The target was the type 1 fimbrial protein from Yersinia.

Target sequence: MNINMKKKLIVTSLLAASVFASAANAANGSINVTGKIVASPCEIDTTKTTATVDLGNINLNKKDTIPAEKDITISLKNCPFTSKTATVKFNGTADGENFKLEGGAKGYVLQLIDTDGTTPIKFDKNAIALNMTGQPAHDLKYKVKFLKTGIKVADFEAASKSTGEVTATVNYEVTFN

Starting minibinder sequence: MRVVAEREPGGFAIVAYLDDGEAGRFFFDEELPEDAEPLLRRLKRLARRFAEEVERERAEEAR

A model of the two together, with the target as the first chain:
């Protein structure tokens, strides 16, 4: 009765608070990564799975793109040796085929890059399947980056700020077969 | 601070310049209307305010 293998820890670890100072030198962004395993023989390893990514500060953009790629990891543990594949799907709030940014990053979307380091992951579409080789643990490593898209005039005129904290909600589902 | 409109592939940009270069760039993925001056005036006014806010924040962080 001493093993707490419930998914409760995933939910509680996602309550990281934003720190505020209205004229602050800490206008940072973050991504809250949440998810669950659907019909899973494996478990999420919450000690290795990314819960929050700090995107840094989004300045008024220069001609160049903001190129800071960040890593996210989804870690699986206690996988039966009979497991064959795991397939991840990301969702949340869409912006086209990509993921919507909230806050000060007008004219950008969040793009996820698959475990091959190059293939964009489309919103609510399957990422590259992991071939599980009888190992009890697996790490799925994805990249997160900004993609420049352009501002809509109406959104710019409605905005109260072009700077400040940037957030996104990216949810994931892991499906085993 | 100087705020100008520049055409770019796929749209236009409103750019704020300081003496030491670009302070901000806002790219819009829309076509300018035939009579664009009223729109550009509004966008430049907003862009100036946003660029000034960024400059204040950067000056405070450098402390």
């Amino acid at each position: 009765m001493n093993i707490n293998m419930k998914k409760k820890l995933i939910v509680t670890s996602l309550l990281a608070a934003s720190v505020f100072a209205s004229a602050a030198n800490a206008a940072n962004g973050s991504i809250n990564v949440t998810g669950k395993i659907v019909a899973s023989p494996c478990e999420i390893d919450t000690t290795k799975t990314t819960a929050t990514v700090d995107l840094g500060n989004i300045n008024l953009n220069k001609k160049d793109t903001i190129p800071a790629e960040k890593d996210i990891t989804i870690s699986l543990k206690n996988c039966p040796f009979t497991s064959k594949t795991a397939t991840v799907k990301f969702n949340g709030t869409a912006d086209g085929e990509n993921f919507k940014l909230e806050g000060g990053a007008k004219g950008y979307v969040l793009q996820l890059i698959d475990t091959d380091g190059t293939t964009p992951i489309k919103f609510d579409k399957n990422a590259i399947a992991l071939n599980m080789t009888g190992q009890p643990a697996h790490d799925l490593k994805y990249k997160v980056k900004f993609l420049k898209t352009g501002i809509k005039v109406a959104d710019f005129e409605a905005a109260s700020k072009s700077t400040g904290e940037v957030t996104a909600t990216v949810n994931y589902e892991v499906t085993f077969n | 601070m100087r705020v100008v409109a520049e055409r770019e592939p796929g749209g236009f940009a409103i750019v704020a310049y300081l003496d030491d270069g670009e302070a901000g760039r806002f790219f819009f993925d829309e076509e300018l209307p035939e009579d664009a001056e009223p729109l550009l005036r509004r966008l430049k006014r907003l862009a100036r305010r946003f660029a000034e806010e960024v400059e204040r924040e950067r000056a405070e962080e450098a402390r």

Every structure and outcome here is a computational prediction, with no experimental confirmation.

## Candidate 1: G24Y and L39T

The G24Y and L39T variant, modelled with the target, was seemingly a stronger binder than the starting design. On the binder's third strand, G24 had only grazed target N61, whereas tyrosine rested against target K62, and neighbouring binder A23 gained a backbone hydrogen bond with target K63. Helix position 39 stayed marginal. A ring lying against lysine plausibly helped, though neither mutation was tried alone. Both were carried forward in the new incumbent.

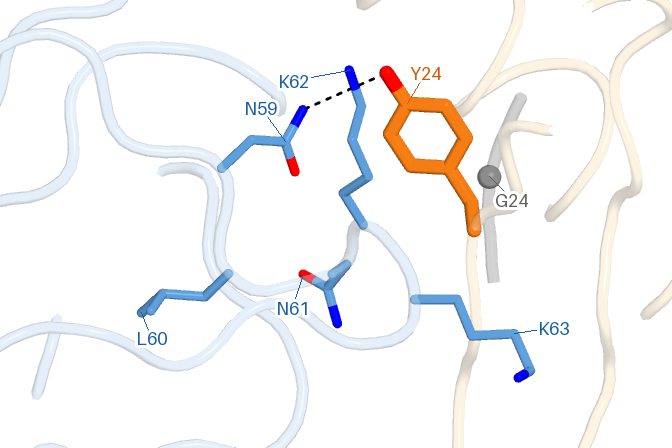
G24Y, with the old residue in gray, the new one in orange and target N59 through K63 in blue. Here and below, any dashes link polar atoms that lie close in one sampled model; the text counts only contacts that most of the models share.

## Candidate 2: F12Q and A47T

Carrying F12Q and A47T, the binder was predicted to bind far more weakly than the incumbent. Position 12, on the second strand, lost its faint contact with target V153, while helix position 47 still only brushed target F156. Polar groups may suit these hydrophobic neighbours poorly, but the contacts hardly explained so large a drop.

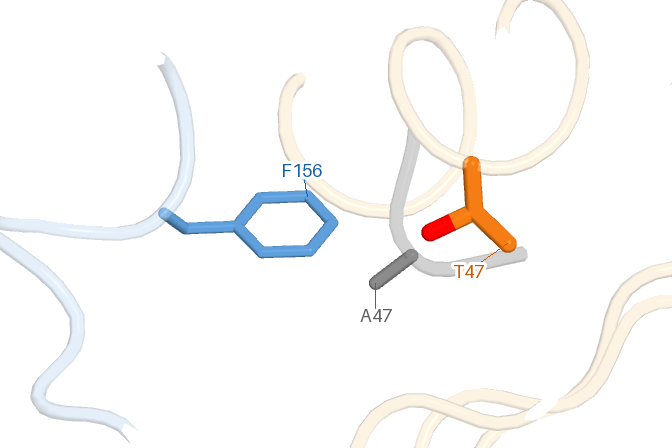
A47T beside target F156.

## Candidate 3: F27Y and E57F

The predicted binding call for F27Y with E57F was essentially no change. On the third strand, Y27 kept the old contacts with target G150 and I151 and added K148. Helix position 57 traded a glancing touch on target T163 for packing against A26. The extra contacts brought no net benefit, so the incumbent stayed.

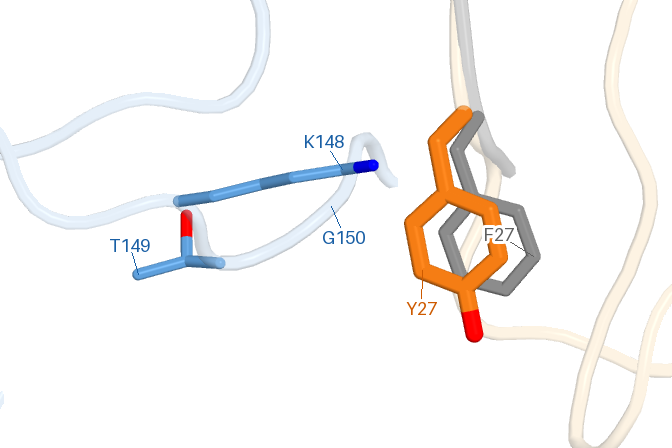
F27Y with target K148, T149 and G150.

## Candidate 4: E61Y

I'd call E61Y neutral for predicted binding. Near the end of the binder's helix, glutamate had leaned on target A26, and tyrosine met target N57 instead. The trade was apparently even, and the mutation was not kept.

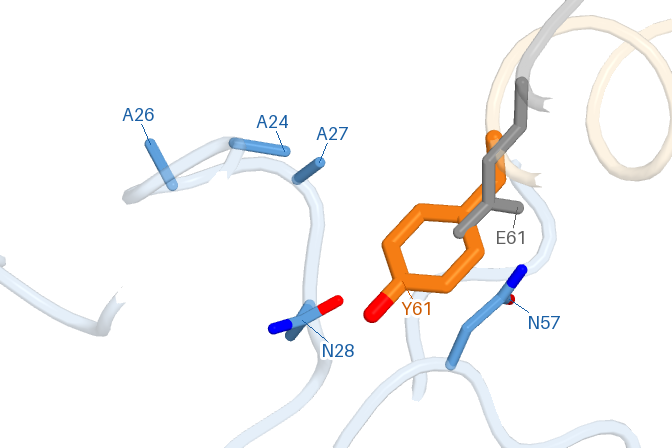
E61Y near target A26 and N57.

## Candidate 5: F50L and V54R

Modelled in the complex, the F50L and V54R variant looked like a much weaker binder. Helix position 50 switched from target K106 to F156, while position 54 left target T163 and scarcely reached N59. Either losing the broad ring or replacing compact valine with a long, charged side chain could have unsettled the helix's packing.

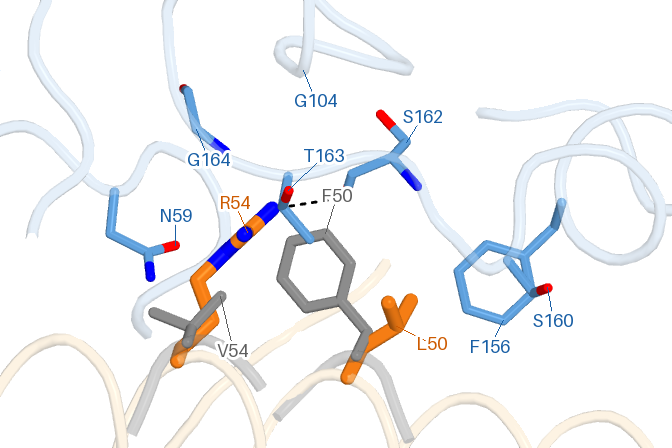
F50L and V54R among target N59, F156 and T163.

## Candidate 6: F28V and A47W

With F28V and A47W, predicted binding was badly impaired. Binder F28, on the third strand, had spanned target I151, V153 and F156, and the shorter valine lost I151. W47 made new contacts with target N61, F156 and S160, yet these apparently could not offset a less complete hydrophobic cluster, or the added bulk was itself a problem.

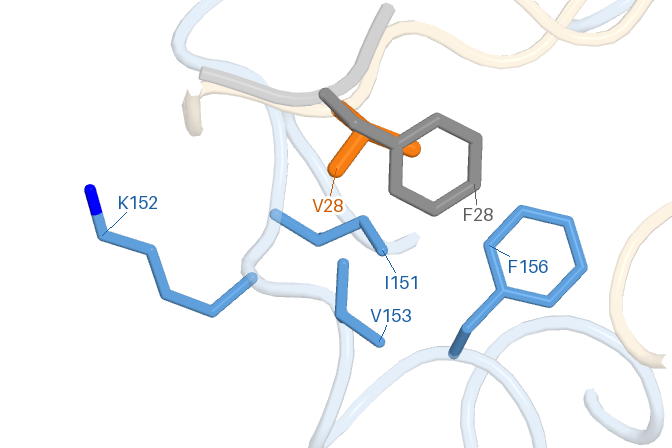
F28V facing target I151, V153 and F156.

## Candidate 7: F28W

The computed verdict on F28W was a large loss of binding. Phenylalanine had nestled among target I151, V153 and F156, but with tryptophan the binder could not be placed reliably. The larger ring may not have fitted.

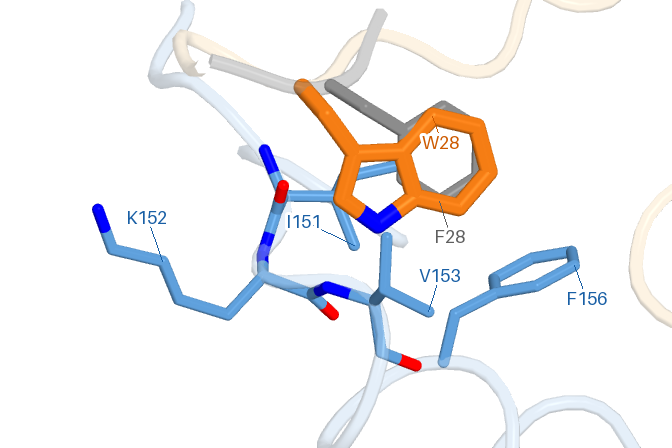
F28W overlaid on the incumbent's pose, with target I151, V153 and F156.

## Candidate 8: D29M and L46A

I'd call D29M with L46A a heavy loser for predicted binding. In the binder's loop, D29 had made a salt bridge with target K152 and a backbone hydrogen bond with I151, while helix residue L46 had covered target F156 and E157. The binder adopted a different pose, in which neither new residue held a steady contact. Either mutation could have been responsible.

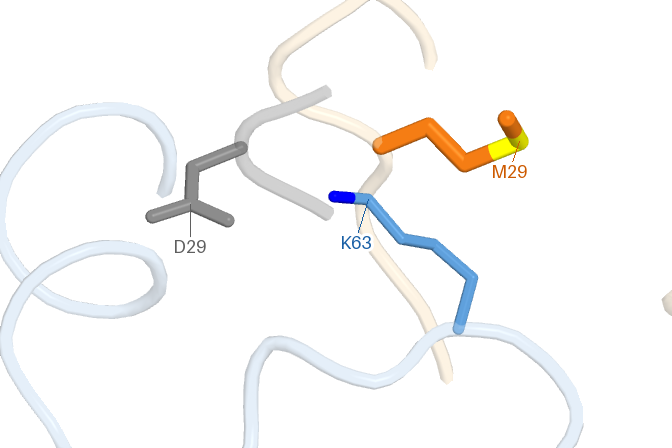
D29M near target K63, with the old binder overlaid on the new pose.

## Candidate 9: F27I

The modelled F27I variant was seemingly a weaker binder. Isoleucine preserved the backbone hydrogen bond with target I151 but lay against K148 instead of G150, and the pose shifted. Glycine leaves its backbone exposed, and a flat ring probably covered that surface better than a branched side chain.

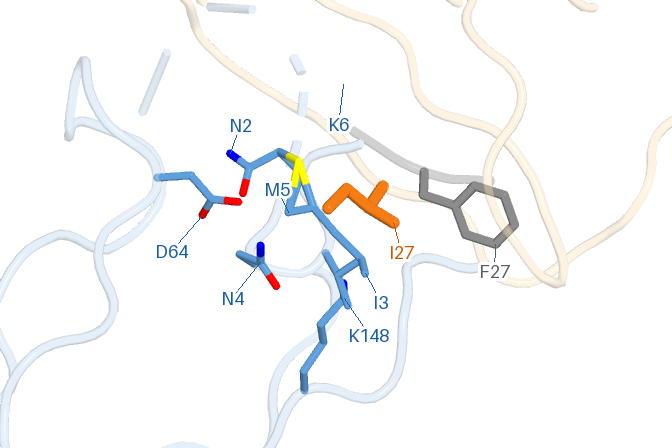
F27I with target K148, D64 and N2 through K6.

## Candidate 10: F28Y

Carrying F28Y, the binder fell far below the incumbent in predicted binding. It took a different pose, with position 28 leaving target I151, V153 and F156 for K148. Tyrosine adds only a hydroxyl, which suggested that this hydrophobic patch lacked either the room or a hydrogen bond partner for it.

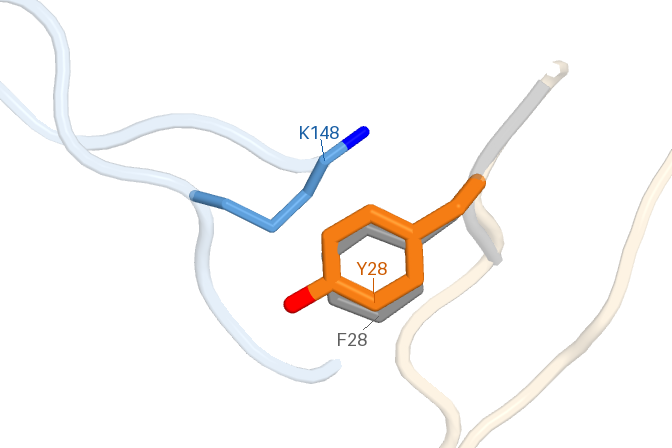
F28Y by target K148, with the old binder overlaid on the new pose.

## Candidate 11: Y24T and F28W

The binding prediction for Y24T with F28W was a steep loss. The original rings had touched target K62 and the patch around target V153, respectively, but the variant had no trustworthy pose. F28W had done the same alone, so this revealed little about threonine.

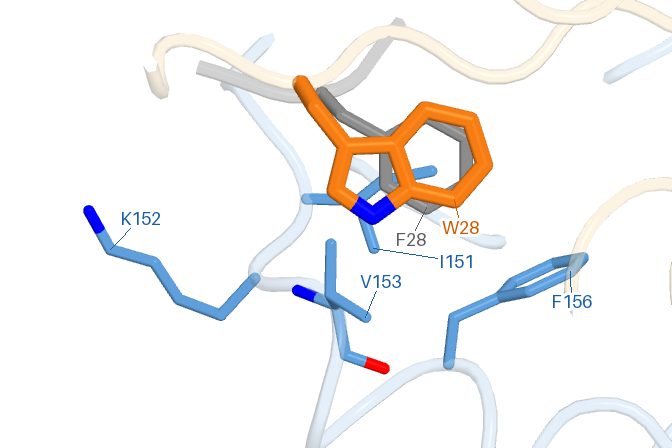
F28W placed on the incumbent's pose, beside target I151, V153 and F156.

## Candidate 12: D29F and E30A

I'd rate D29F with E30A a major setback for predicted binding. Both acidic loop residues had lain against target K152, and E30 had also hydrogen bonded to the backbone of target V153. No dependable complex emerged, perhaps because the lysine lost both its negatively charged neighbours.

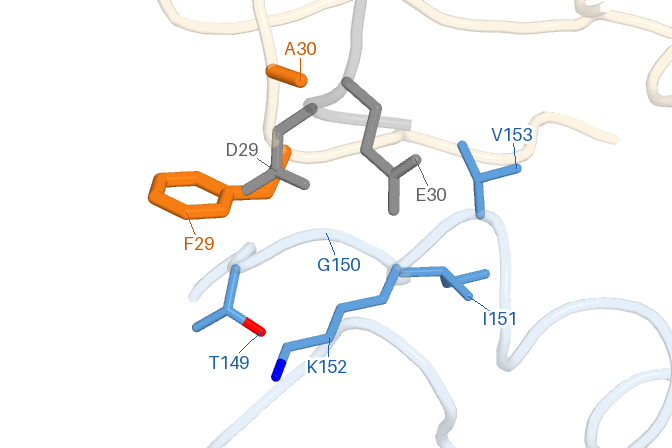
D29F and E30A along target T149 through V153.

## Candidate 13: F12W and E30R

In the model, the F12W and E30R variant appeared to bind far more weakly, and its placement was uncertain. Arginine put a positive charge where glutamate had met target K152, inviting repulsion. Tryptophan also added bulk where binder F12 had skimmed target V153, so the cause remained open.

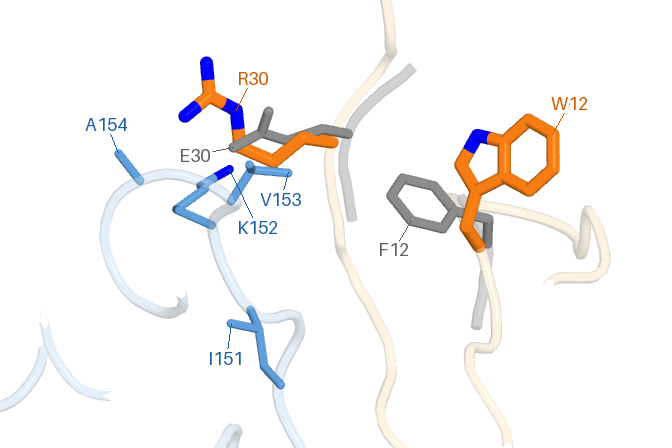
E30R and F12W overlaid on the incumbent's pose, with target I151 through A154.

## Candidate 14: D29M

With D29M alone, the binder was impaired in predicted binding. Methionine touched target T149 but gave up the salt bridge with K152 and the backbone hydrogen bond with I151, suggesting that a short acid suited this spot. The drop was smaller than in candidate 8, implying that L46A had added damage there.

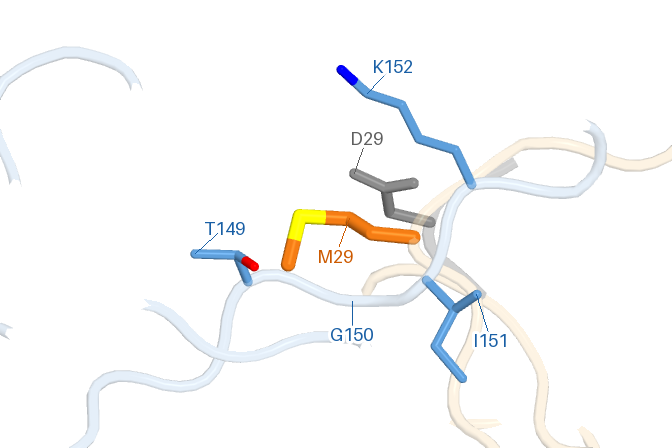
D29M alongside target T149 through K152.

## Candidate 15: E30T

The computed binding call for E30T was no real change, and the incumbent stood. Threonine only brushed target V153, losing glutamate's hydrogen bond to that residue's backbone and its packing against target K152. Those contacts seemed dispensable, at least with binder D29 in place.

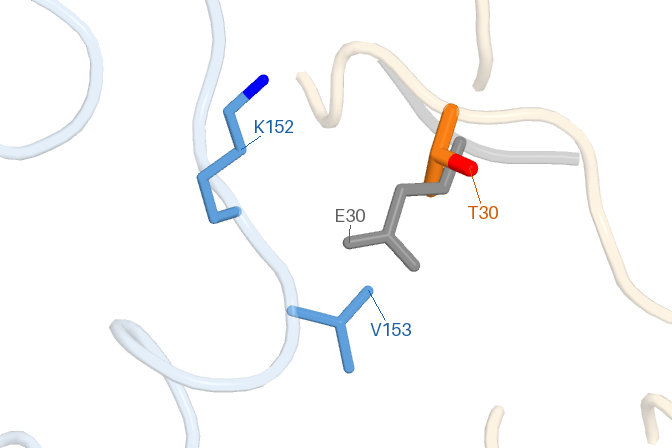
E30T next to target K152 and V153.

## Candidate 16: F26I and L46V

I'd call F26I with L46V a loser for predicted binding. On the third strand, F26 had reached target N61, K106, I151 and F156. In a shifted pose, isoleucine kept only F156 and picked up target F20, while binder V46 held target F156 but lost E157. The smaller side chains probably filled this region less well.

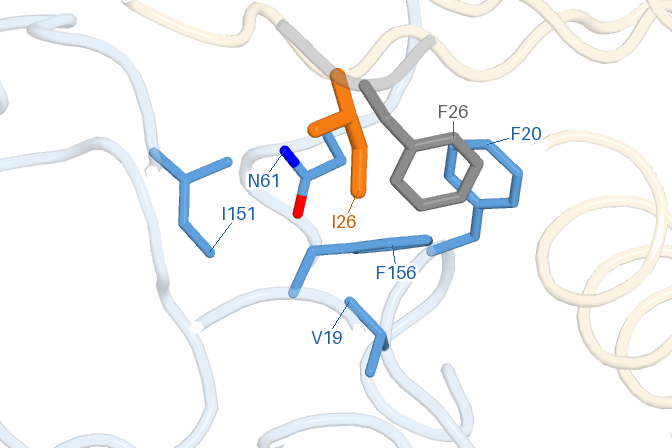
F26I with target F20, N61, I151 and F156, the old binder overlaid on the new pose.

## Candidate 17: Y24V and L46A

The Y24V and L46A variant was modelled as a much weaker binder. Valine lost the packing against target K62, and alanine retained target F156 but not E157. The pose shifted, and the backbone hydrogen bonds from binder A23 and R25 to target K63 and N61 disappeared. Trimming these side chains seemed to loosen the backbone pairing too.

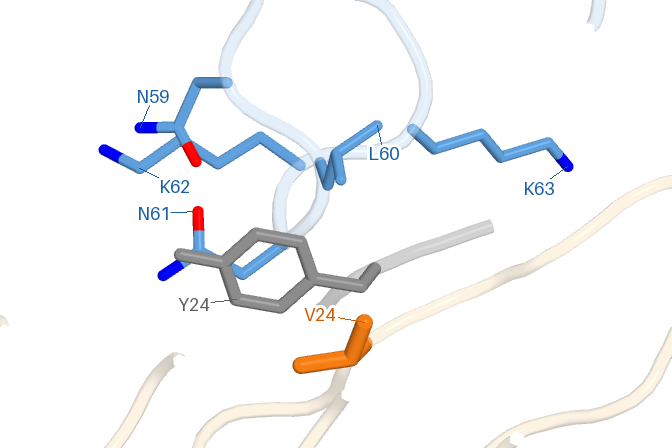
Y24V along target N59 through K63.

## Candidate 18: L43W and E57S

Carrying L43W and E57S, the binder was severely impaired in predicted binding. Helix residue L43 had sat against target V153 and F156, whereas E57 had hardly touched target T163. Neither replacement held a steady contact in the shifted pose. An oversized tryptophan seemed the likelier cause, though it was not tested alone.

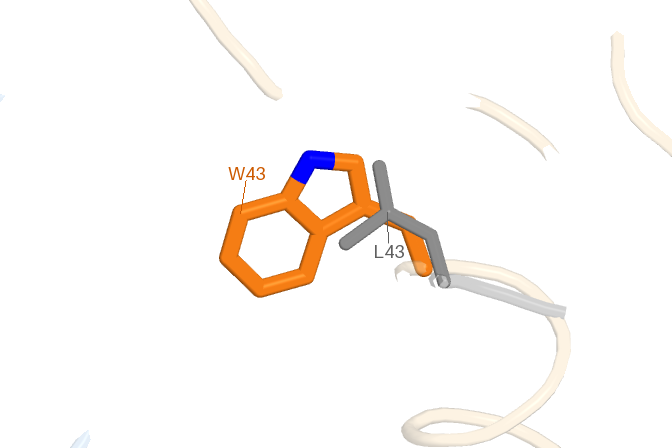
L43W, with the old binder overlaid on the new pose and no target residue close enough to draw.

## Candidate 19: F27Y

The predicted binding call for F27Y alone was a gain. Tyrosine kept the packing against target G150 and the backbone hydrogen bond with I151 while also reaching K148. Its ring presumably preserved the flat fit, with a polar tip suited to lysine. The neutral result in candidate 3 now suggested that E57F had cancelled this benefit. F27Y was kept.

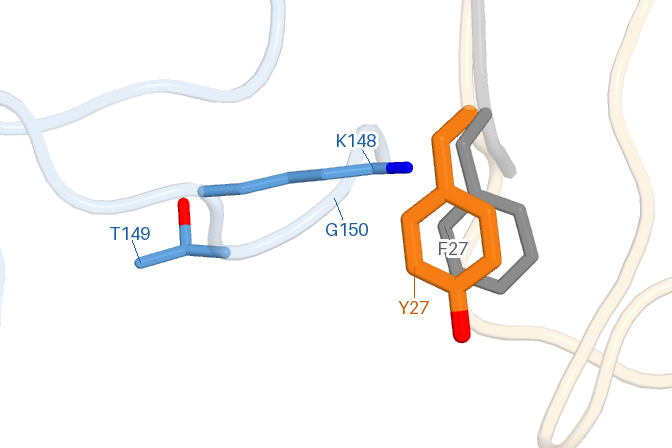
F27Y beside target K148, T149 and G150.

## The final design and what the target wants

Candidate 19 was the overall best, carrying G24Y, F27Y and L39T. It was predicted to bind far better than the starting design, with a confidently modelled interface.

Final sequence: MRVVAEREPGGFAIVAYLDDGEAYRFYFDEELPEDAEPTLRRLKRLARRFAEEVERERAEEAR

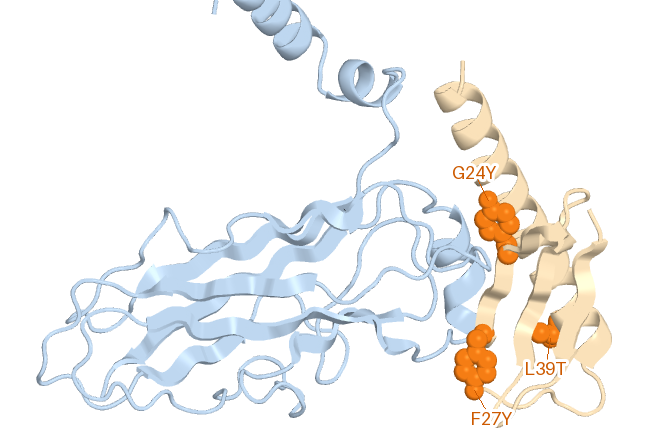
The final complex, with the target in pale blue, the binder in pale orange and the side chains changed from the start as orange spheres.

The predictions favor a binder whose third strand and following loop make backbone hydrogen bonds with target N61, K63 and I151, while hydrophobic side chains cover target I151, V153 and F156. Binder F26, F28, L43 and L46 supply that cover. Position 28 looks especially strict, preferring phenylalanine to both tyrosine and tryptophan.

Around this core, the predictions favor tyrosine at 24 against target K62, tyrosine at 27 against target K148 and G150, and aspartate at 29 opposite target K152. Binder F50 and V54 seem worth keeping, while threonine at 30 and tyrosine at 61 are tolerated. The models argue against shrinking, enlarging or adding polarity to the hydrophobic core, and against stripping the loop of its negative charge, though much of that evidence comes from paired mutations.